An isoleucine near the C-terminus of the target, a tetratricopeptide repeat-containing protein from Selenomonas, marked the site. It followed a short loop between helices and offered both side chain and backbone to the sheet of an 85-residue minibinder. Every structure, gain, loss and neutral effect described here was computed rather than measured.

Target: MKIHKKLGRKLLLWGLIAGCSFIPLMDVEAAVREISGTGEYIMEDNETMKQAQDKAYEEAMRSIAQQVAVFVRGSSKTENMELKEDEVELMATALVQVKEKRFTKEVMADGKLRVKAFLTGDIDEEAAEKALEEKVAKFKQQKALDEAKAKHAAQQGAKEAAQKEYNEAMRHTVTALLADGEALLKQGKYAAAMEKFNEVIKDHPDYAKGYVRRGECYSGMGKMEAAMQDFNKAITLDPKEAESYYGRGQAYEKQGKKQEAIADYRKFLEVSNIVEHGDKITATLDRLAKLEG

Starting design: MSEKKEVKKNLNILVEKGGRIVFLNFAETKDGVYQLGFYSDGKLNIFESDDLEEIDEFLEETLEELEEEDPESYAELVEKLKEAL

Predicted starting complex, target first:
């Protein structure tokens, strides 16, 4: 016959066979158990007694949680869950109600203070099983949500990183082709420069500067209709690409079309700035002064 | 030799009066440096500073000289500048 104890409850009788004149009444109910834990901490010179007591308390609570962790890990409600130690301790701690706490201190042989915590609490195993079921359900839901958020954030981050790497590689390639072509253009090697700019346009048919540079090559070769087509394309792609208007203005001027050149030079001045286009601004202002005077 | 800098803000004003050209550019780079360019009488003067008070002083001196030399261009420049600010 198993005997179960509960706080404030009667115990089963003993000694009946021995002919005892006094038979103590025993209540058998084992739903609530008293549980206790101890912790200790060696106080550091820069700590208060309160800080040291708090650390000793935490150790004592961990001791209690470890005793209850067997219940948490052994429950069918946590079956097949891979719980970390701190997750088990959190669940176990929530199942215990601390009733009393007591602290002591002692001076060690080396003069340091050892602070001890003694905790007493209750656990109702039947209520704990029900509460554990609810906590496990909430824990699973939160963990699934956290995993979904992390997966989504990781996918978004990888997508952004891949796009950034692609954009950087394309910028590097375009920059090198433009630099090579611009050097050839300065030398008057228009056909060789055009090969570089055709590669830019082939790889990036929506990149306005490719057409600006090819238009400059055509203009240098005296092919004004082809130059105009490229400058017009660049303006369509980017109406704020100042060098498109500068190039087209020069082409109009070579054709003797003064009013068209003046209009493009004014537009260049509207969309340009002295930081990026200083030399061309000066040249444009000088040309405007001559064309209008 | 200066490197090109990324431009954060930019203002351009062109004035064409009586066959004369006056041009003002004000630019702020991403690094917080200000440039003021002023073209008149075939010359472009550029003033650079990280101090707006120095920029304002240069602009005031420039506008005073323009008012004395070309009051019609001055009037239109000031009007356009007020509209932009």
């Amino acid at each position: 016959m198993k005997i179960h104890k509960k706080l404030g409850r009667k115990l089963l009788l003993w000694g009946l066979i021995a002919g005892c004149s006094f038979i103590p009444l025993m209540d058998v109910e084992a739903a609530v158990r008293e549980i206790s834990g101890t912790g200790e901490y060696i106080m550091e010179d820069n700590e208060t007694m309160k800080q040291a007591q708090d650390k000793a308390y935490e150790e004592a609570m961990r001791s209690i949680a470890q005793q209850v962790a067997v219940f948490v890990r052994g429950s069918s409600k946590t079956e097949n869950m891979e719980l970390k130690e701190d997750e088990v301790e959190l669940m176990a701690t929530a199942l215990v109600q601390v009733k009393e706490k007591r602290f002591t201190k002692e001076v060690m042989a080396d003069g340091k203070l050892r602070v001890k915590a003694f905790l007493t609490g209750d656990i109702d195993e039947e209520a704990a099983e029900k509460a554990l079921e609810e906590k496990v359900a909430k824990f699973k839901q939160q963990k699934a949500l956290d995993e979904a958020k992390a997966k989504h954030a990781a996918q978004q981050g990888a997508k952004e990183a891949a796009q950034k790497e692609y954009n950087e590689a394309m910028r590097h390639t375009v920059t090198a082709l433009l630099a090579d072509g611009e050097a050839l253009l300065k030398q008057g090697k228009y056909a060789a420069a055009m090969e570089k700019f055709n590669e830019v346009i082939k790889d990036h048919p929506d990149y306005a500067k490719g057409y600006v540079r090819r238009g400059e090559c055509y203009s240098g070769m005296g092919k004004m209709e082809a130059a105009m087509q490229d400058f017009n394309k660049a303006i369509t792609l980017d109406p704020k690409e100042a060098e498109s208007y500068y190039g087209r203005g020069q082409a109009y001027e070579k054709q003797g079309k003064k009013q068209e050149a003046i209009a493009d030079y004014r537009k260049f001045l509207e969309v340009s700035n002295i930081v990026e286009h200083g030399d061309k601004i000066t040249a444009t202002l000088d040309r405007l002064a001559k064309l209008e005077g | 030799m200066s490197e090109k800098k990324e431009v954060k803000k930019n203002l351009n004003i062109l004035v064409e009066k009586g066959g004369r050209i006056v041009f003002l550019n004000f630019a702020e780079t991403k690094d917080g440096v200000y440039q003021l360019g002023f073209y008149s009488d075939g010359k472009l003067n550029i003033f650079e500073s990280d101090d707006l008070e120095e920029i304002d002083e240069f602009l005031e001196e420039t506008l005073e000289e323009l008012e004395e030399e070309d009051p019609e261009s001055y009037a239109e420049l000031v009007e356009k500048l007020k509209e932009a600010l």

That isoleucine was I274 (three-digit positions belong to the target, others to the binder unless stated). N25, Q35 and I46 lay against it, while N10, N12 and N25 hydrogen-bonded to the target backbone around the loop. L14, I21, F23 and Y39 covered a hydrophobic helical surface, and E16 paired with R266. Each variant was built on the best design so far, the reference, initially this one.

K5R, Y39F and L44T together seemed to diminish predicted affinity. On strand 3, Y39 had rested on L285 and hydrogen-bonded to D286. Phenylalanine kept L285 and reached I274 and I281, but the added packing may not have repaid the missing hydroxyl. Positions 5 and 44 stayed peripheral.

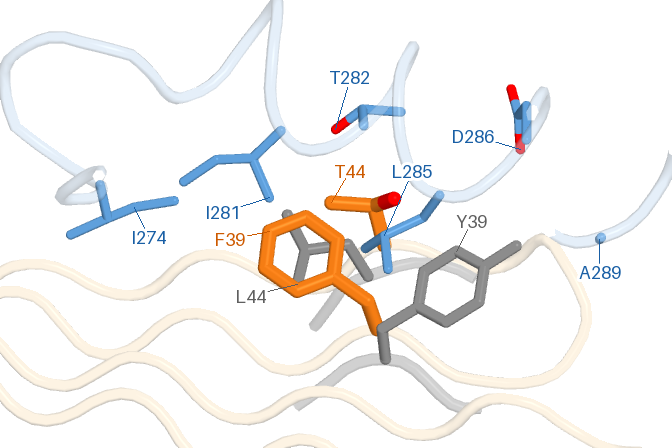
Y39F and L44T near target I274, I281, T282, L285 and D286, with old side chains gray, new ones orange and target residues blue. Each close-up shows one of several predicted models, with close polar atoms joined by dashes; a bond that most other predictions lack is treated as absent in the text.

The variant with N10T, L14M and N25Y was classified as reducing predicted affinity. The asparagines, on strands 1 and 2, had bonded to the backbone of S272 and I274, and neither replacement did so. M14 only grazed L269, where leucine had packed. The binder shifted and L44 gained contacts, apparently too little compensation.

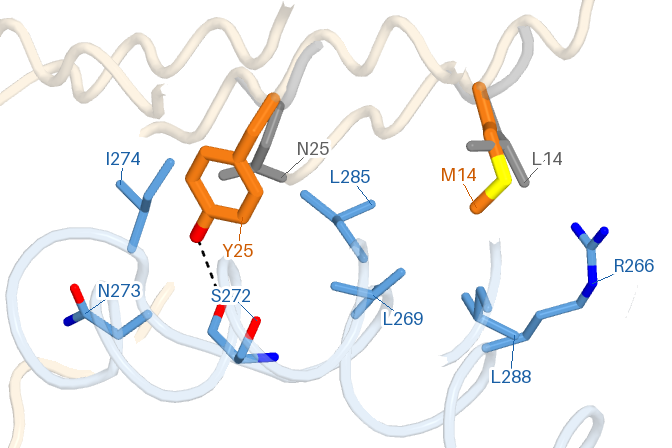
N25Y and L14M near target L269, I274 and L285, with the old binder overlaid on the new pose.

Engineered into the reference, K9R, K17R and Q35S tightened predicted binding, and this variant became the reference. Serine on strand 3 lay against I274 as glutamine had, and positions 9 and 17 had no stable target contact before or after. The contacts did not explain the gain.

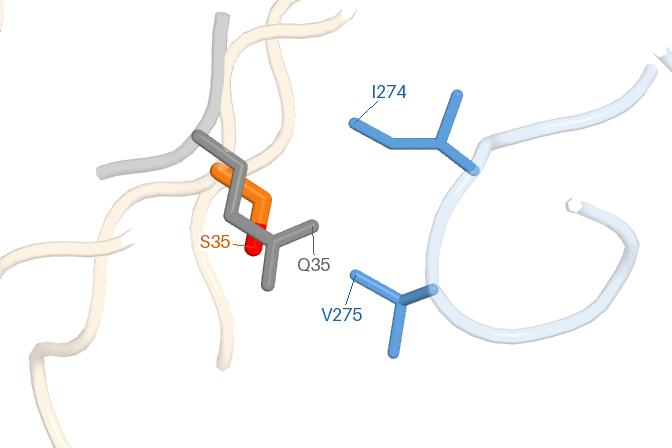
Q35S beside target I274 and V275.

Against a variant carrying K4H, N12I and T29I, the reference was predicted to remain by far the better binder. N12 on strand 1 had hydrogen-bonded to the backbone of L269, E270 and S272. Isoleucine, lacking a polar group, merely leaned on E270, a plausible cause of the loss. H4 also dropped a bond to the E276 backbone, I29 stayed on V275, and the pose moved.

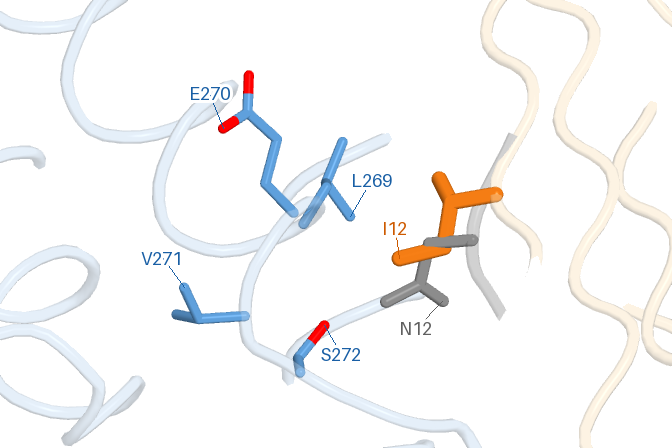
N12I beside target L269, E270 and S272.

V7L, F23M and Y39M seemed to diminish computed affinity sharply. Loop residue V7 had touched N273 and V275, and F23 on strand 2 had spanned L269, I281 and L285. The variant could not be placed reliably, so its contacts were unknown. Exchanging aromatic rings for flexible methionines may have removed a firm surface for the helices.

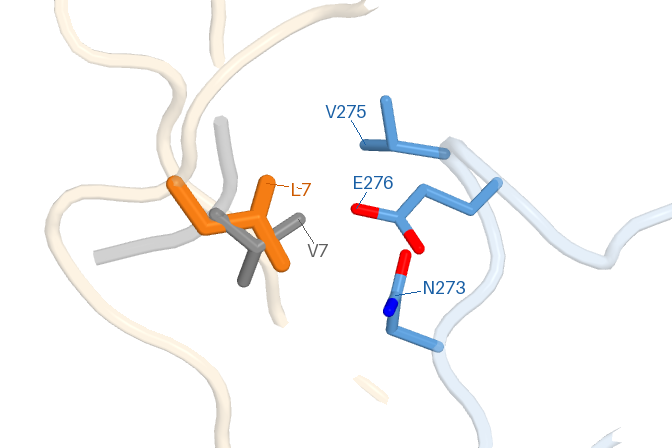
V7L near target N273, V275 and E276.

For L14F, E16L and A27Y, the classification was a large loss of predicted affinity. On strand 1, F14 met R266 instead of L269, and L16 traded the R266 salt bridge for contact with E292. Y27 gained N273 and V275, but the binder shifted and V7, N10 and T29 lost packing there, suggesting that added bulk disturbed the fit.

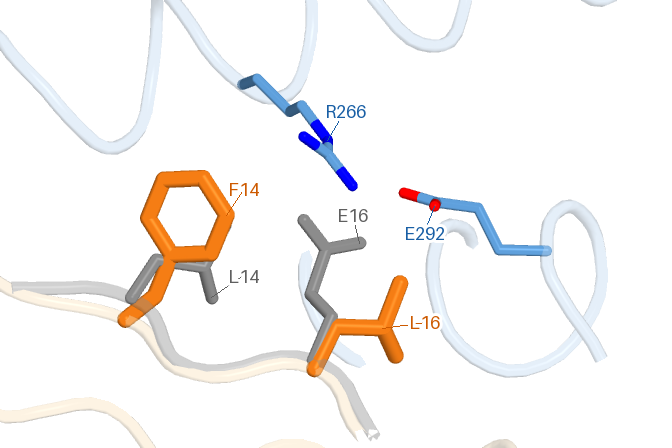
L14F and E16L near target R266 and E292, with the old binder overlaid on the new pose.

Introducing V7N, L14D and G37T greatly loosened modelled binding, and no dependable pose emerged. Aspartate put a charge where leucine had met the hydrophobic L269, which was probably costly. Threonine also added bulk on strand 3 close to I274, and asparagine made the V275 contact position polar.

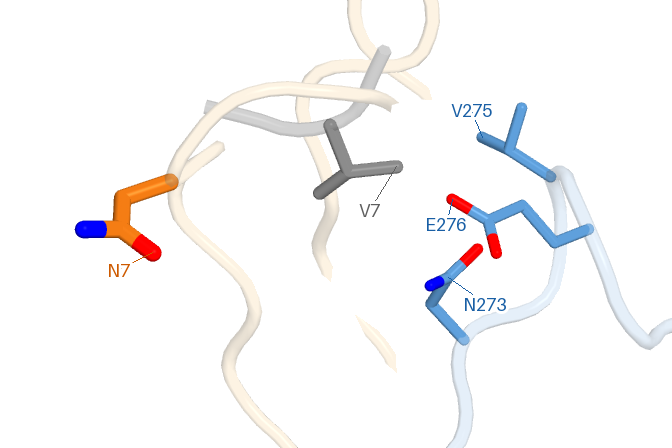
V7N near target N273, V275 and E276, with the variant overlaid on the earlier pose.

E16L, I21L and L36F left the reference much the stronger binder in the prediction. L16 again gave up the R266 salt bridge, which may have mattered more than relieving the like-charge approach to E292. On strand 2, L21 lay against L285 and L288 instead of L288 and A289. Position 36 still only brushed I274.

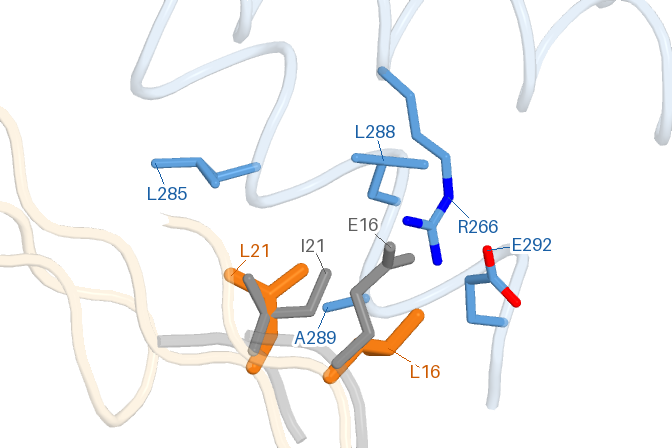
I21L and E16L among target R266, L285, L288, A289 and E292.

N10S, G19A and Y39D appeared to cut predicted affinity steeply. The shorter S10 lost the S272 backbone bond, and N12 lost its bond to L269. D39 kept L285 but no longer bonded to D286, whose negative charge may have repelled it. Loop residue A19 made no lasting contact.

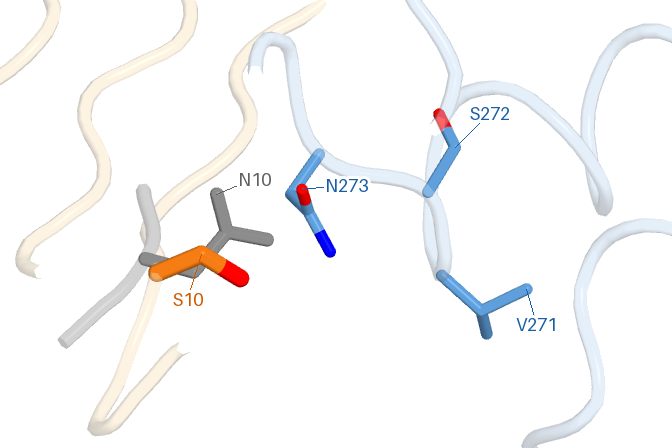
N10S beside target V271, S272 and N273.

The V7K, G37D and L44P variant was classed as strongly reducing computed affinity. Its placement was too uncertain to assign contacts. Charges near the hydrophobic V275 and I274 were possible causes, as was proline in strand 4, since it lacks the backbone hydrogen used in strand pairing.

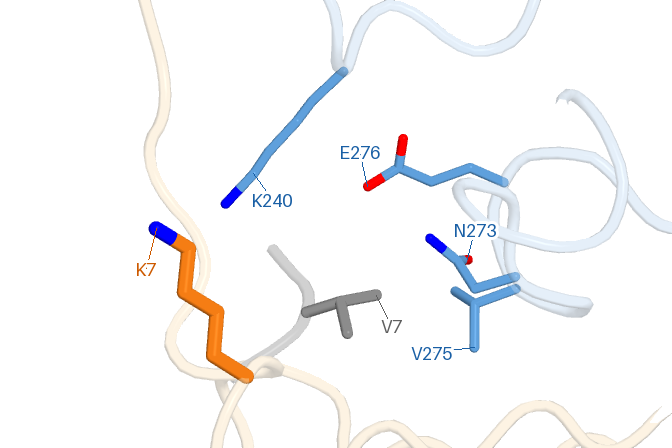
V7K near target K240, N273, V275 and E276, with the variant overlaid on the earlier pose.

Built into the reference, N12M, I21L and F23L loosened predicted binding. M12 touched L269 without asparagine's backbone bonds, L21 moved to L285, and L23 scarcely reached L269 and I281. The binder shifted and Y39 lost D286. Both polar anchoring and hydrophobic coverage seemed to suffer.

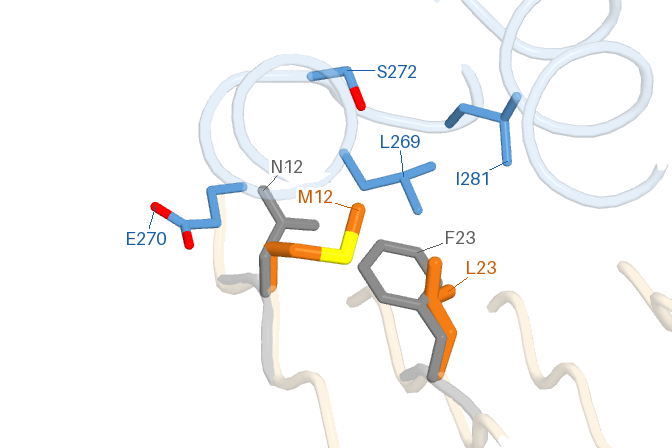
N12M and F23L near target L269, E270, S272 and I281, with the old binder overlaid on the new pose.

With L11I, K43E and Y74A, the reference was roughly matched in predicted binding, and it was retained. These positions, on strand 1, strand 4 and helix 2, had no persistent target contact in either form, which probably explained their tolerance. N12 gained packing against L269.

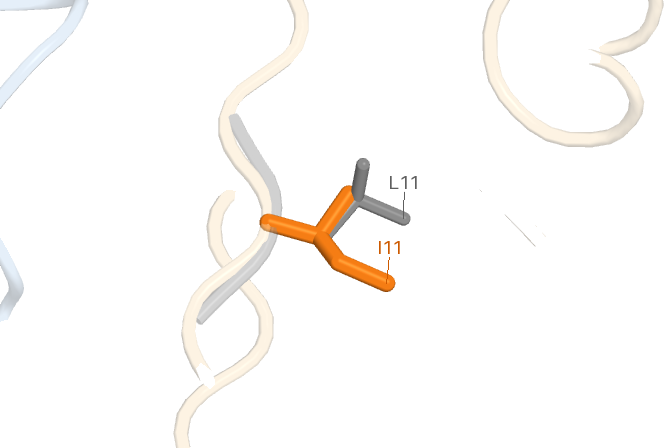
L11I, with no target residue close enough to be drawn.

K5A, N12Q and Y39H seemed to lower modelled affinity. The longer Q12 bonded to the E270 backbone but lost L269 and S272, suggesting that the amide's reach mattered. H39 kept L285 without bonding to D286, and A5 remained marginal. In the shifted pose, R9, L11 and F26 met the target's W14.

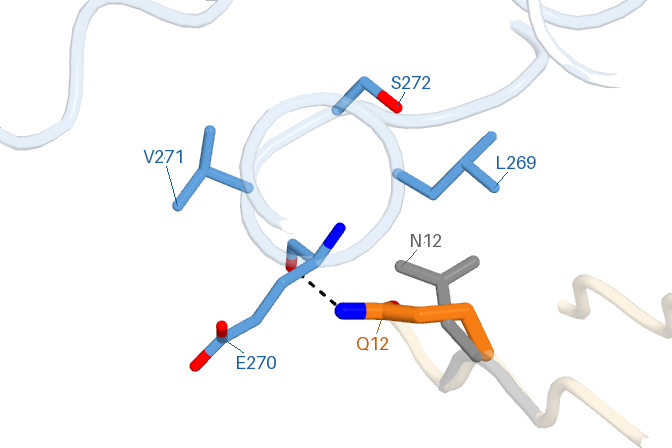
N12Q near target L269, E270 and S272, with the old binder overlaid on the new pose.

Combining N12Q with E16A and Y39F gave a computed classification of affinity-reducing. Q12 again bonded only to E270, A16 lost the R266 salt bridge, and F39 held L285 without D286. The pose moved, bringing L14 against R266. Any of the polar losses could have contributed.

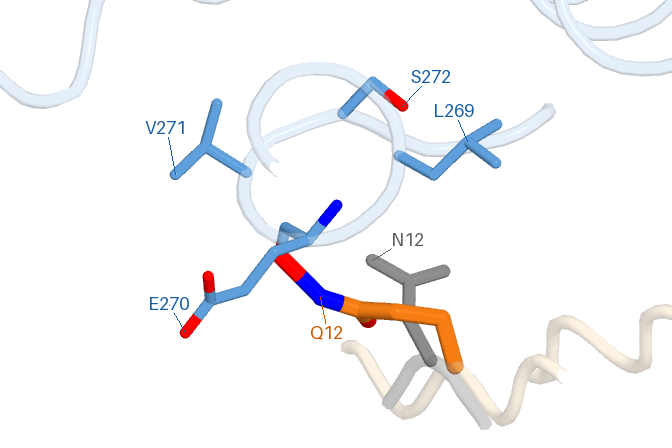
N12Q beside target L269, E270, V271 and S272.

Placed in the reference, N12S, L14Q and L44P weakened predicted binding severely. S12 retained only the L269 bond, and proline may have distorted strand 4. The binder shifted, separating I21 from A289 and breaking the Y39 bond to D286. New backbone bonds, from Q14 to R266 and N25 to S272, apparently did not compensate.

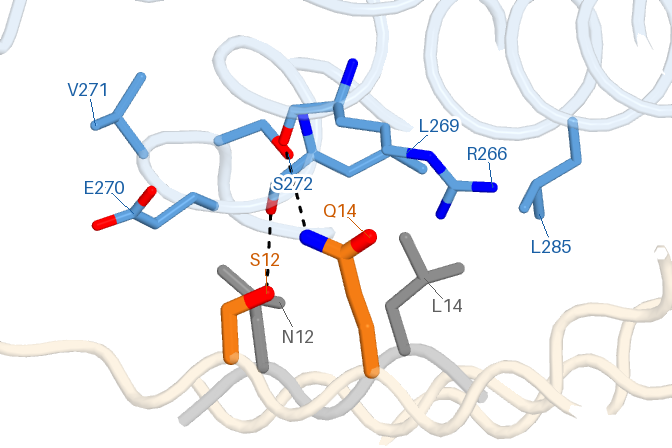
N12S and L14Q near target R266, L269, E270 and S272.

With K4E, L44M and E53D, the reference was outperformed in predicted binding, and this variant took its place. On strand 4, L44 had skimmed G278, I281 and T282, whereas methionine skimmed I281, T282 and L285. E4 lost the E276 backbone bond, and D53 on helix 1 had no regular target contact. Methionine may have suited the edge of the hydrophobic patch, but such light contacts did not establish a cause.

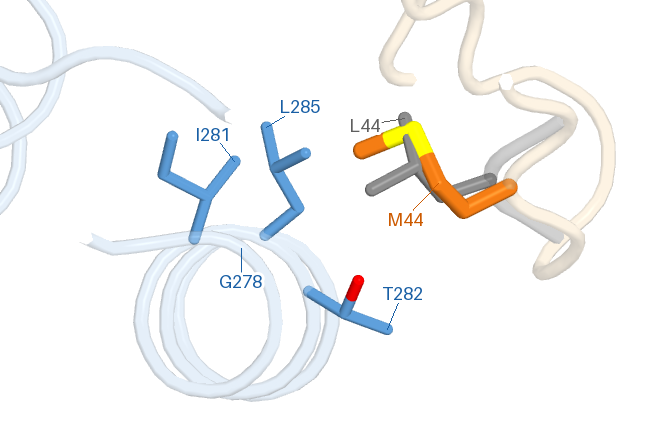
L44M near target G278, I281, T282 and L285.

K5Q, G19M and T29F seemed to diminish predicted affinity greatly. M19 pressed on G293, which glycine had hardly touched, F29 stayed on V275, and Q5 only grazed E276. The contacts offered no clear explanation, although the loop may have needed glycine's flexibility or small size.

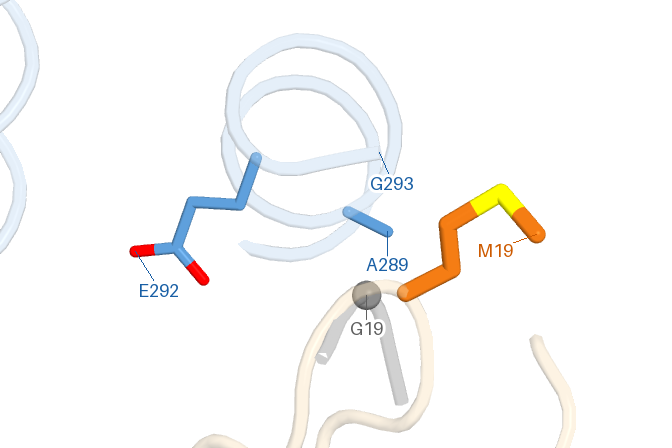
G19M near target A289, E292 and G293.

The best design overall carried K9R, K17R and Q35S together with K4E, L44M and E53D. It was predicted to bind far better than the start, through a confidently modelled interface that preserved the original core.

Final design: MSEEKEVKRNLNILVERGGRIVFLNFAETKDGVYSLGFYSDGKMNIFESDDLDEIDEFLEETLEELEEEDPESYAELVEKLKEAL

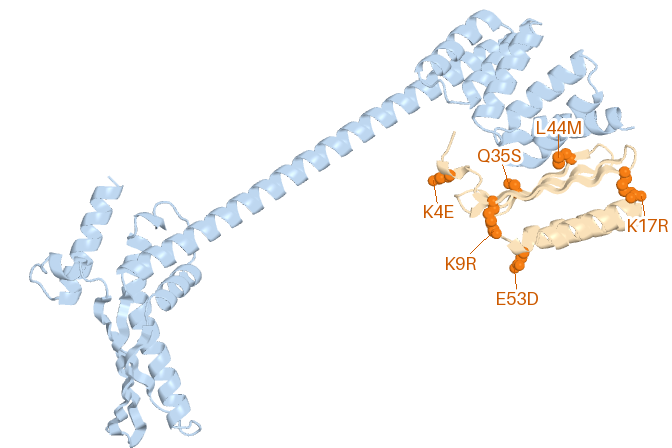
The final complex, with the target pale blue, the binder pale orange and side chains that differ from the start as orange spheres.

For this target, the predictions favored a sheet that hydrogen-bonded to the backbone around I274 and covered the adjoining hydrophobic helices. Because replacements came in groups, each position's role remained an inference. The preferred pattern had short amides at binder positions 10, 12 and 25, aliphatic L14 and I21 against L269 and L288, and aromatic F23 across L269, I281 and L285. Y39 supplied a ring for L285 and a hydroxyl for D286, and acidic E16 faced R266. Compact V7 and T29 met V275, while S35 and I46 met I274. The predictions argued against changing the length or polarity of the asparagines, giving up the tyrosine or the salt bridge, putting charge against hydrophobic residues, enlarging G19 or G37, and placing proline in strand 4.